# Fitting a minibinder to archaeal ribosomal protein S3Ae

The site on the archaeal 30S ribosomal protein S3Ae posed a mixed chemical problem. A lysine-rich loop placed positive charges beside greasy isoleucines, a strand offered backbone hydrogen bonds next to an acidic side chain, and a neighboring patch presented tyrosines and a leucine. A binder had to accommodate charge, backbone geometry and nonpolar shape together.

Target sequence: MASKKQQAKKIIKKRWEEVRAPQDICGNTVIGEIYLSGLQNAIGKKIQYNIGLVMNQPKYYKYDGTFKISKIEEKTILTELEGIQILASQKQNIILSKTNLIEDNQVYKTKEGILVKLSYSAATIKKTTKTKETLIRSALRDFLTKKISELTYTDAVKSILNKDLPYEMKKVSHKLYPLRIMEITKFSIKTQTQRK

Starting minibinder: NKVIFRIRKKDGTFILNVYLQKGDDPFLSLLQPKPFKTEEEAEKFAKEFIEIVKNNKKNKEFELAVKFLRRYENLEFEFEYDLDDEN

A model of the two together, with the target as the first chain:
Amino acid sequence: MASKKQQAKKIIKKRWEEVRAPQDICGNTVIGEIYLSGLQNAIGKKIQYNIGLVMNQPKYYKYDGTFKISKIEEKTILTELEGIQILASQKQNIILSKTNLIEDNQVYKTKEGILVKLSYSAATIKKTTKTKETLIRSALRDFLTKKISELTYTDAVKSILNKDLPYEMKKVSHKLYPLRIMEITKFSIKTQTQRK
Amino acid sequence: NKVIFRIRKKDGTFILNVYLQKGDDPFLSLLQPKPFKTEEEAEKFAKEFIEIVKNNKKNKEFELAVKFLRRYENLEFEFEYDLDDEN
Repeated sequence: MASKKQQAKKIIKKRWEEVRAPQDICGNTVIGEIYLSGLQNAIGKKIQYNIGLVMNQPKYYKYDGTFKISKIEEKTILTELEGIQILASQKQNIILSKTNLIEDNQVYKTKEGILVKLSYSAATIKKTTKTKETLIRSALRDFLTKKISELTYTDAVKSILNKDLPYEMKKVSHKLYPLRIMEITKFSIKTQTQRK
Repeated sequence: NKVIFRIRKKDGTFILNVYLQKGDDPFLSLLQPKPFKTEEEAEKFAKEFIEIVKNNKKNKEFELAVKFLRRYENLEFEFEYDLDDEN
């Protein structure tokens, strides 16, 4: 009640479009809105936002997503999910004393032929040798090469979000040395670099 | 950075959208509450949200939005009305 005296109502005439998250990953959710004044320049623009907020689900809050505007329709703007990444604060929780930190960043190809970059960070249960680290990285690369090739991009993203893929990676590593935690820290479509 | 409460009238109800605007970026949706019967109910909801954000209070409904807004300092709060629909 007090704030009504401090702020006059701002009446606006609506000239905006809803920006929607990808239906197949996020359901029928709205990321936000954009004014129509720049609508023709909107395709290709990227929006950084939190997956937990987009889907209104706390379990996804640890991921931010990059949403790229792909299509403009009369009443809505559609996006594609170009990638997801874990929050920096969540990545800090992986680093623990008396453990080994195992990280890797590689390119894989999905079932439909899309090149993706996948990064993970994992911590062992306790200290181990560099030899074990190398064996684990090698085993996970072999596993991910095969597993990602069997998934579409959309299915791979879902597998990461619902924790199926990290769980399988943890199981693969357990055969060599137990992990305390396995997190996929980034998963994104590999875009080609344009020459200047 | 602004938190914007947009109240619009549709089909005899009032829809509140709560956004974050970072500079010139698109408005990012923070909350999507169910439609309200009156404009005053929507404004009350928005004012409760402001109080929770400013005082960092616990609230299950606002938890994710409040947590996200902690990334930003010096938030301004603004109301916008789109009353083109029938009264």

All structures and binding effects described here were computed, not measured. Each variant was made from the best design so far, called the reference, and compared with it.

## The central strand and helix 2

In the starting model, binder strand 3 paired with the target backbone at I31 and E33, while binder helix 2 lay against target Y49, L53 and Y61.

Relative to the reference, P26Y with L64F did not appreciably alter the predicted association with the target. In a binder loop, Y26 rested on target I34 and I47, as proline had. On helix 2, F64 kept leucine's contact with target Y61 but lost L53 and P58. Binder D25 gained hydrogen bonds to target Y35 and S37, so gains may have offset losses. Neither edit was kept.

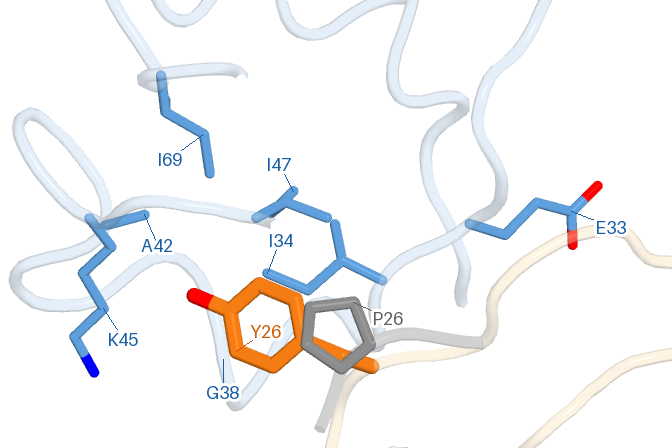
P26Y is shown near target I34 and I47, with the old side chain gray, the new one orange and target residues blue. These views use one predicted model apiece and draw its polar contacts as dashes; the text counts only contacts that most of the models share.

S29P with F68Y was expected to weaken binding. Proline has no backbone NH to donate, and binder position 29 lost its pairing with target I31, although the ring lay against I31 and Y49. Binder Y68 preserved phenylalanine's contacts. The broken strand pairing was therefore the likelier cause, though a cost from the added hydroxyl could not be excluded. The reference stood.

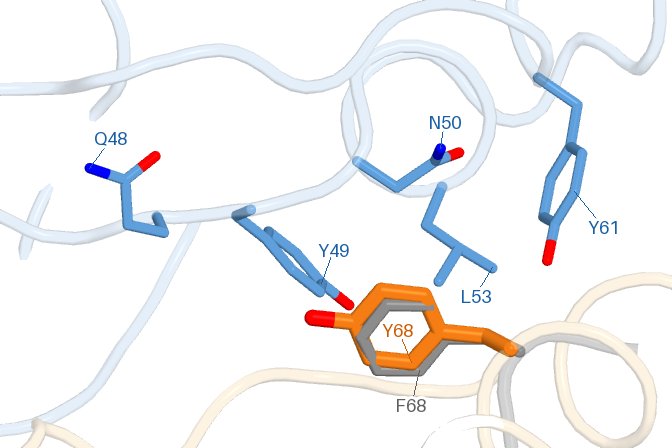
F68Y is shown among target Y49, N50, L53 and Y61.

Predicted binding by the R8E and L64E variant resembled that of the reference. On binder strand 1, position 8 only grazed target W16 with either charge. Binder E64 retained target Y61 but gave up L53 and P58, and binder K67 slipped off that tyrosine. Leucine's broader packing at position 64 thus appeared dispensable. The starting design remained the reference.

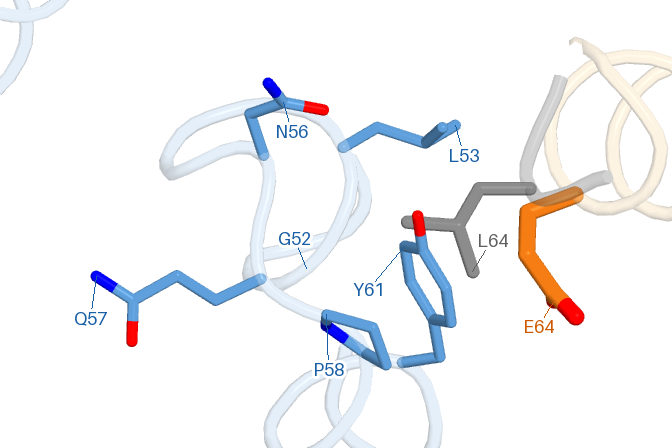
L64E is shown beside target L53, P58 and Y61.

## Strand 4 and the lysine-rich loop

Introducing D82Y and L83Y brought an improvement in predicted binding. Both sat on binder strand 4, just beyond where Y81 paired with the backbone of target K10 and I12. Binder Y82 kept aspartate's contacts with target I12 and W16 and added K13, while binder Y83 settled against target I11, which leucine had scarcely reached. Tyrosine plausibly suited this loop because its ring can cover isoleucines and lysine stems while its hydroxyl stays in water. Both edits entered the reference, their separate contributions unknown.

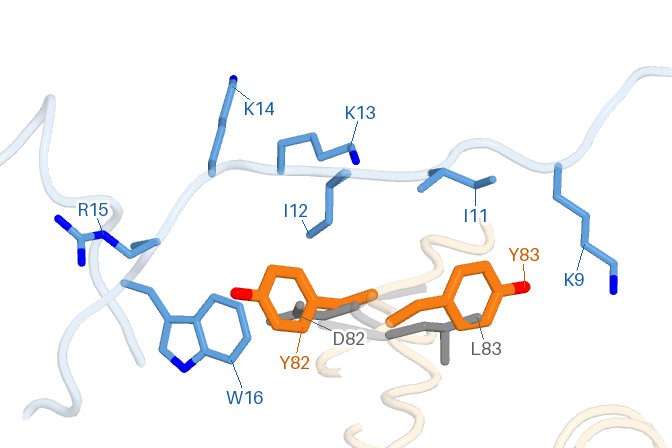
D82Y and L83Y are shown with target I11, I12, K13 and W16.

## The patch around target Y49 and Y61

Relative to the new reference, L28S with L64V weakened the modelled association. On binder strand 3, S28 still touched target Y49, though serine offers less nonpolar surface than leucine. Binder V64 held target L53 but lost P58 and Y61, and binder F68 lost its packing with target Y49 and its backbone hydrogen bond to Y61. Thinner coverage of the tyrosines may explain the decline, and the pair was dropped.

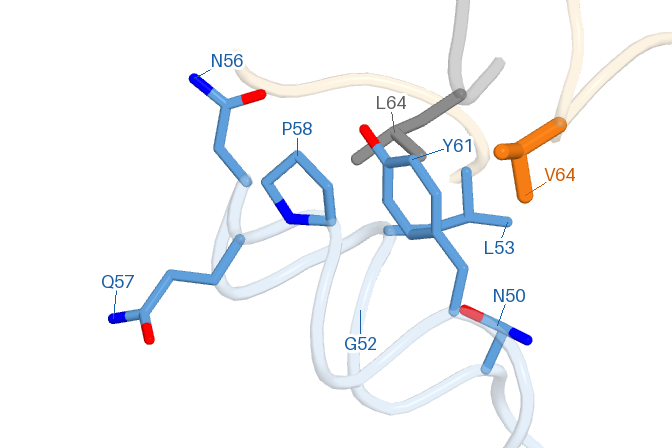
L64V is shown near target L53, P58 and Y61.

K67L with F68I, both on helix 2, was expected to reduce binding. Binder L67 maintained lysine's contacts with target Y61. Binder I68 packed against that tyrosine but lost phenylalanine's backbone hydrogen bond to it and no longer reached target Y49. A short, branched side chain may span this patch less well than a ring, although K67L could also have contributed. Neither was retained.

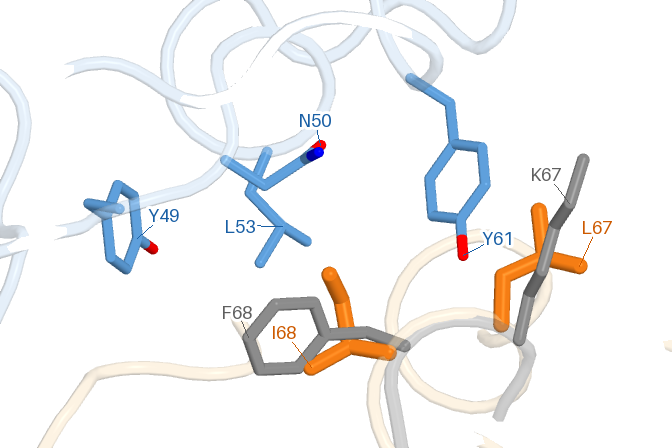
F68I and K67L are shown with target Y49, N50, L53 and Y61.

## The sheet facing target I12 and W16, and its neighbors

Computed binding by the R71N and E80K variant trailed far behind that of the reference. On binder helix 2, R71 had formed a salt bridge with target D64. On strand 4, binder E80 had rested on target I12 and hydrogen-bonded to Y35. Neither replacement held a lasting contact, and the binder shifted on the target. Losing a charge pair while adding a positive charge near the target's lysines probably proved costly. Both edits were discarded.

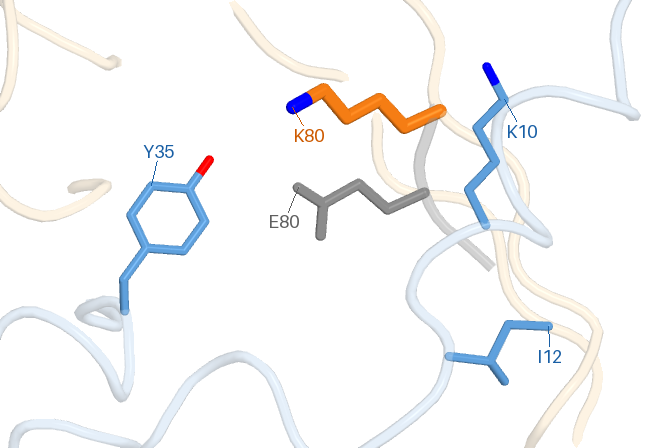
E80K is shown beside target K10, I12 and Y35.

Introducing E80P and E86Q produced a decline in predicted binding. Binder loop position 86 had no stable partner before or after, whereas P80 lost glutamate's contacts with target I12 and Y35. Binder R6 let go of those same residues, as it had in the E80K variant. This suggested that E80 helped position the arginine, and the reference was left unchanged.

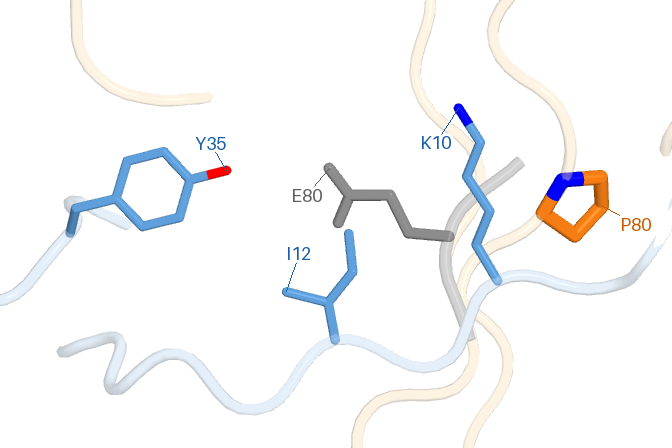
E80P is shown with target K10, I12 and Y35.

Relative to the reference, R6L with Y83W loosened the predicted association. On binder strand 1, R6 had lain against target I12 and W16, formed a salt bridge with E33 and hydrogen-bonded to Y35. Leucine preserved only the tryptophan contact, although binder R8 took over the salt bridge. Binder W83, despite its size, merely brushed target I11, where tyrosine had packed. Either loss could have mattered, and neither edit was kept.

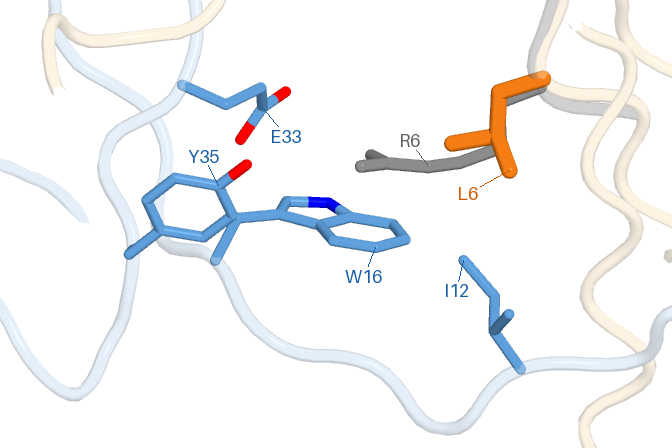
R6L is shown among target I12, W16, E33 and Y35.

L28F with L64I, at the neighboring tyrosine patch, was expected to weaken binding greatly. Binder F28 added target I47 to its contact with Y49, while binder I64 exchanged target Y61 for N56 and Q57. Binder F68 again lost its backbone hydrogen bond to target Y61. Isoleucine and valine both branch near the backbone and may have fitted helix 2 poorly, but the contacts did not explain so large a decline. The pair was set aside.

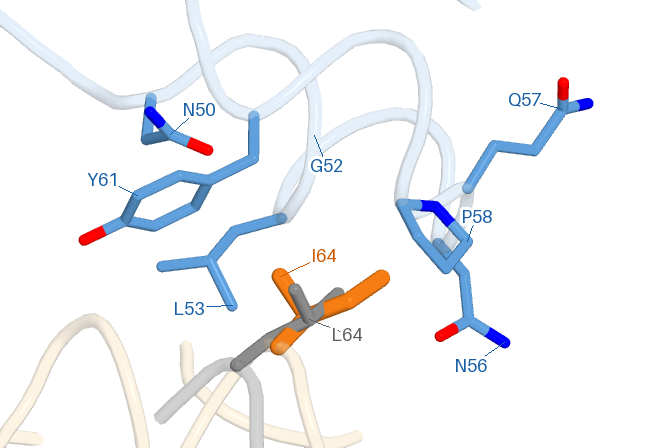
L64I is shown near target L53, N56, Q57, P58 and Y61.

Modelled binding by the F79E and E80I variant fell short of that of the reference. On binder strand 4, E79 formed a salt bridge with target K10, which phenylalanine had only skimmed. However, binder I80 lost target I12 and Y35, and binder R6 again lost them too. The new charge pair apparently could not compensate, so the reference stayed.

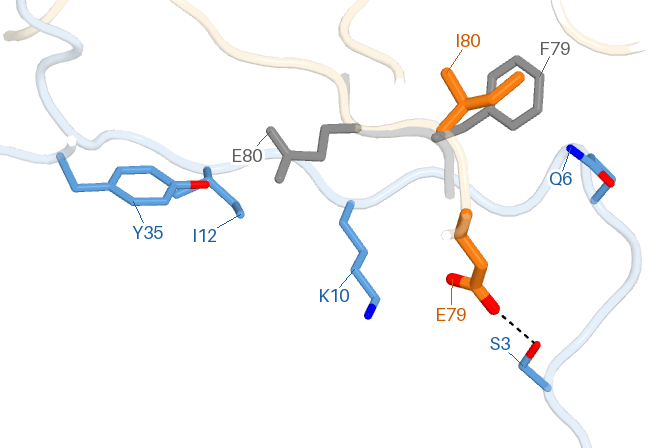
E80I and F79E are shown with target Q6, K10, I12 and Y35.

Introducing R6T and A65M gave a steep decline in predicted binding. The binder could not be placed reliably, so no new contacts could be read. Threonine lacks the reach and charge with which binder R6 had engaged target E33. Methionine might also have crowded helix 2, where binder A65 had lightly touched target L53. Both explanations remained conjecture, and both edits were dropped.

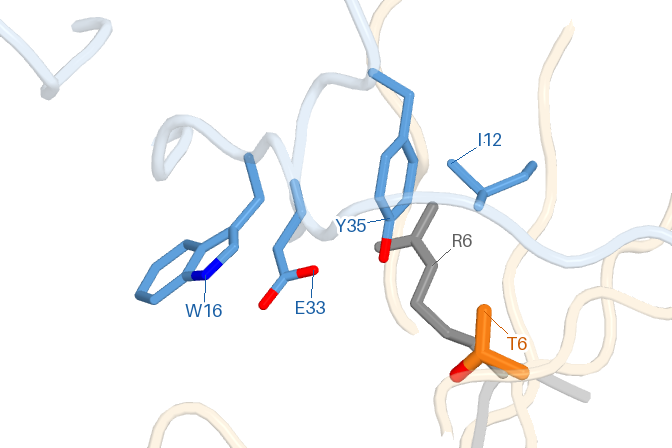
R6T is shown with target I12, W16, E33 and Y35.

## The strand edge and the adjoining helix

Relative to the reference, F27R with S29L strengthened the predicted association. Both strand 3 positions kept their backbone hydrogen bonds. Binder R27 still lay against target Y35, now hydrogen-bonding to it, and added packing and a salt bridge with target E33. Binder L29 gained nonpolar contact with target V30. Elsewhere, binder Y82 reached target K14, while binder E80 came near the like-charged target E33. Adding complementary side chains over an intact strand pairing likely helped, though neither edit was tested alone. Both were carried forward.

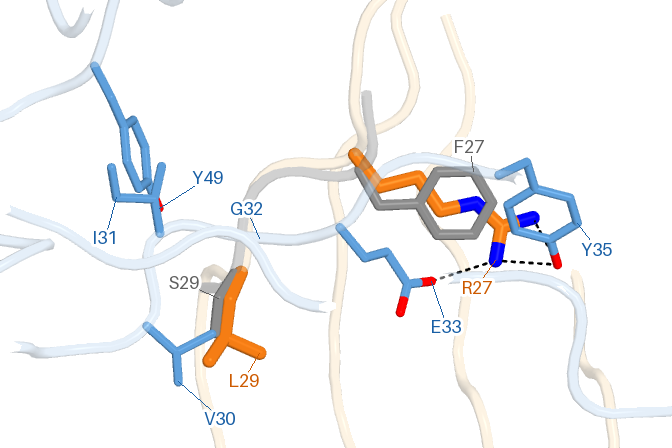
F27R and S29L are shown along target V30, I31, E33, Y35 and Y49.

K22E with K67L was expected to weaken binding sharply against this updated reference. Binder loop position 22 had no persistent contact in either form. On helix 2, L67 stayed against target Y61 and gained a backbone hydrogen bond to it, while binder Y82 lost target W16. These modest changes did not account for the size of the drop. Neither edit was adopted.

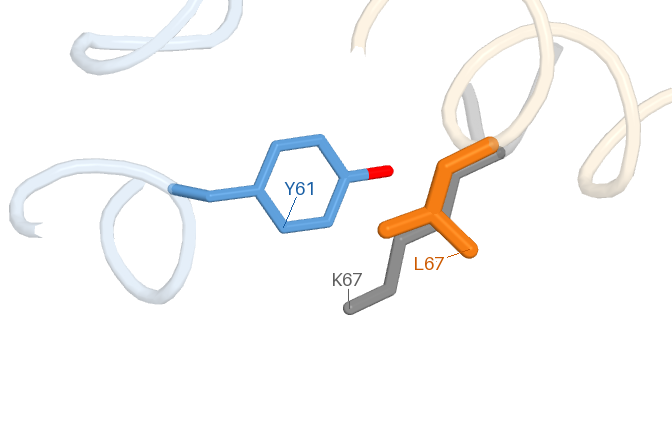
K67L is shown beside target Y61.

Predicted binding by the K67L and F68E variant trailed that of the reference. Binder L67 again contacted target Y61. Binder E68 gained a hydrogen bond to that tyrosine, but lost phenylalanine's packing with target Y49 and N50 and brought negative charge near target D64. Lost coverage and repulsion were plausible causes, although every variant containing K67L had declined. The reference was retained.

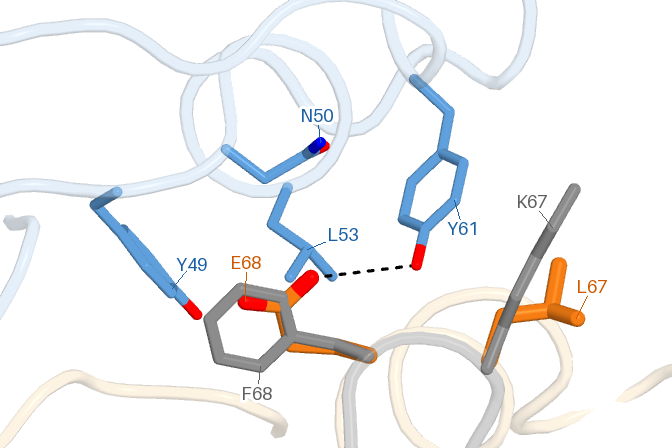
F68E and K67L are shown among target Y49, N50, L53 and Y61.

## The whole interface

The best design combined D82Y, L83Y, F27R and S29L. Its interface was modelled with confidence, and its predicted binding was far better than that of the start.

Final sequence: NKVIFRIRKKDGTFILNVYLQKGDDPRLLLLQPKPFKTEEEAEKFAKEFIEIVKNNKKNKEFELAVKFLRRYENLEFEFEYYYDDEN

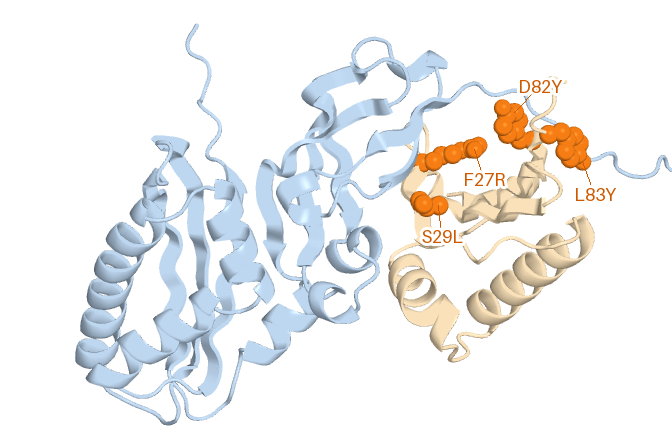
The final complex is shown with the target pale blue, the binder pale orange and the side chains changed by F27R, S29L, D82Y and L83Y as orange spheres.

The predictions favored a binder that paired strands 3 and 4 with the target backbone and matched side chains to the surface alongside. That meant arginines at binder positions 6 and 27 near target E33, leucines at binder positions 28 and 29, and tyrosines at 81 to 83 along the target's lysine-rich loop. Binder E80 seemed worth preserving, perhaps for its support of R6. On helix 2, the favored designs kept K67 and F68 against the tyrosine patch and R71 opposite target D64, while binder position 64 tolerated phenylalanine or glutamate.

Because edits came in pairs, the cautions remained inferences. The predictions disfavored proline in the binder's pairing strands, shorter uncharged residues at 6 or 71, valine or isoleucine at 64, leucine at 67, and charges at 68 or 80 that matched those of target D64 or the lysine-rich loop, respectively.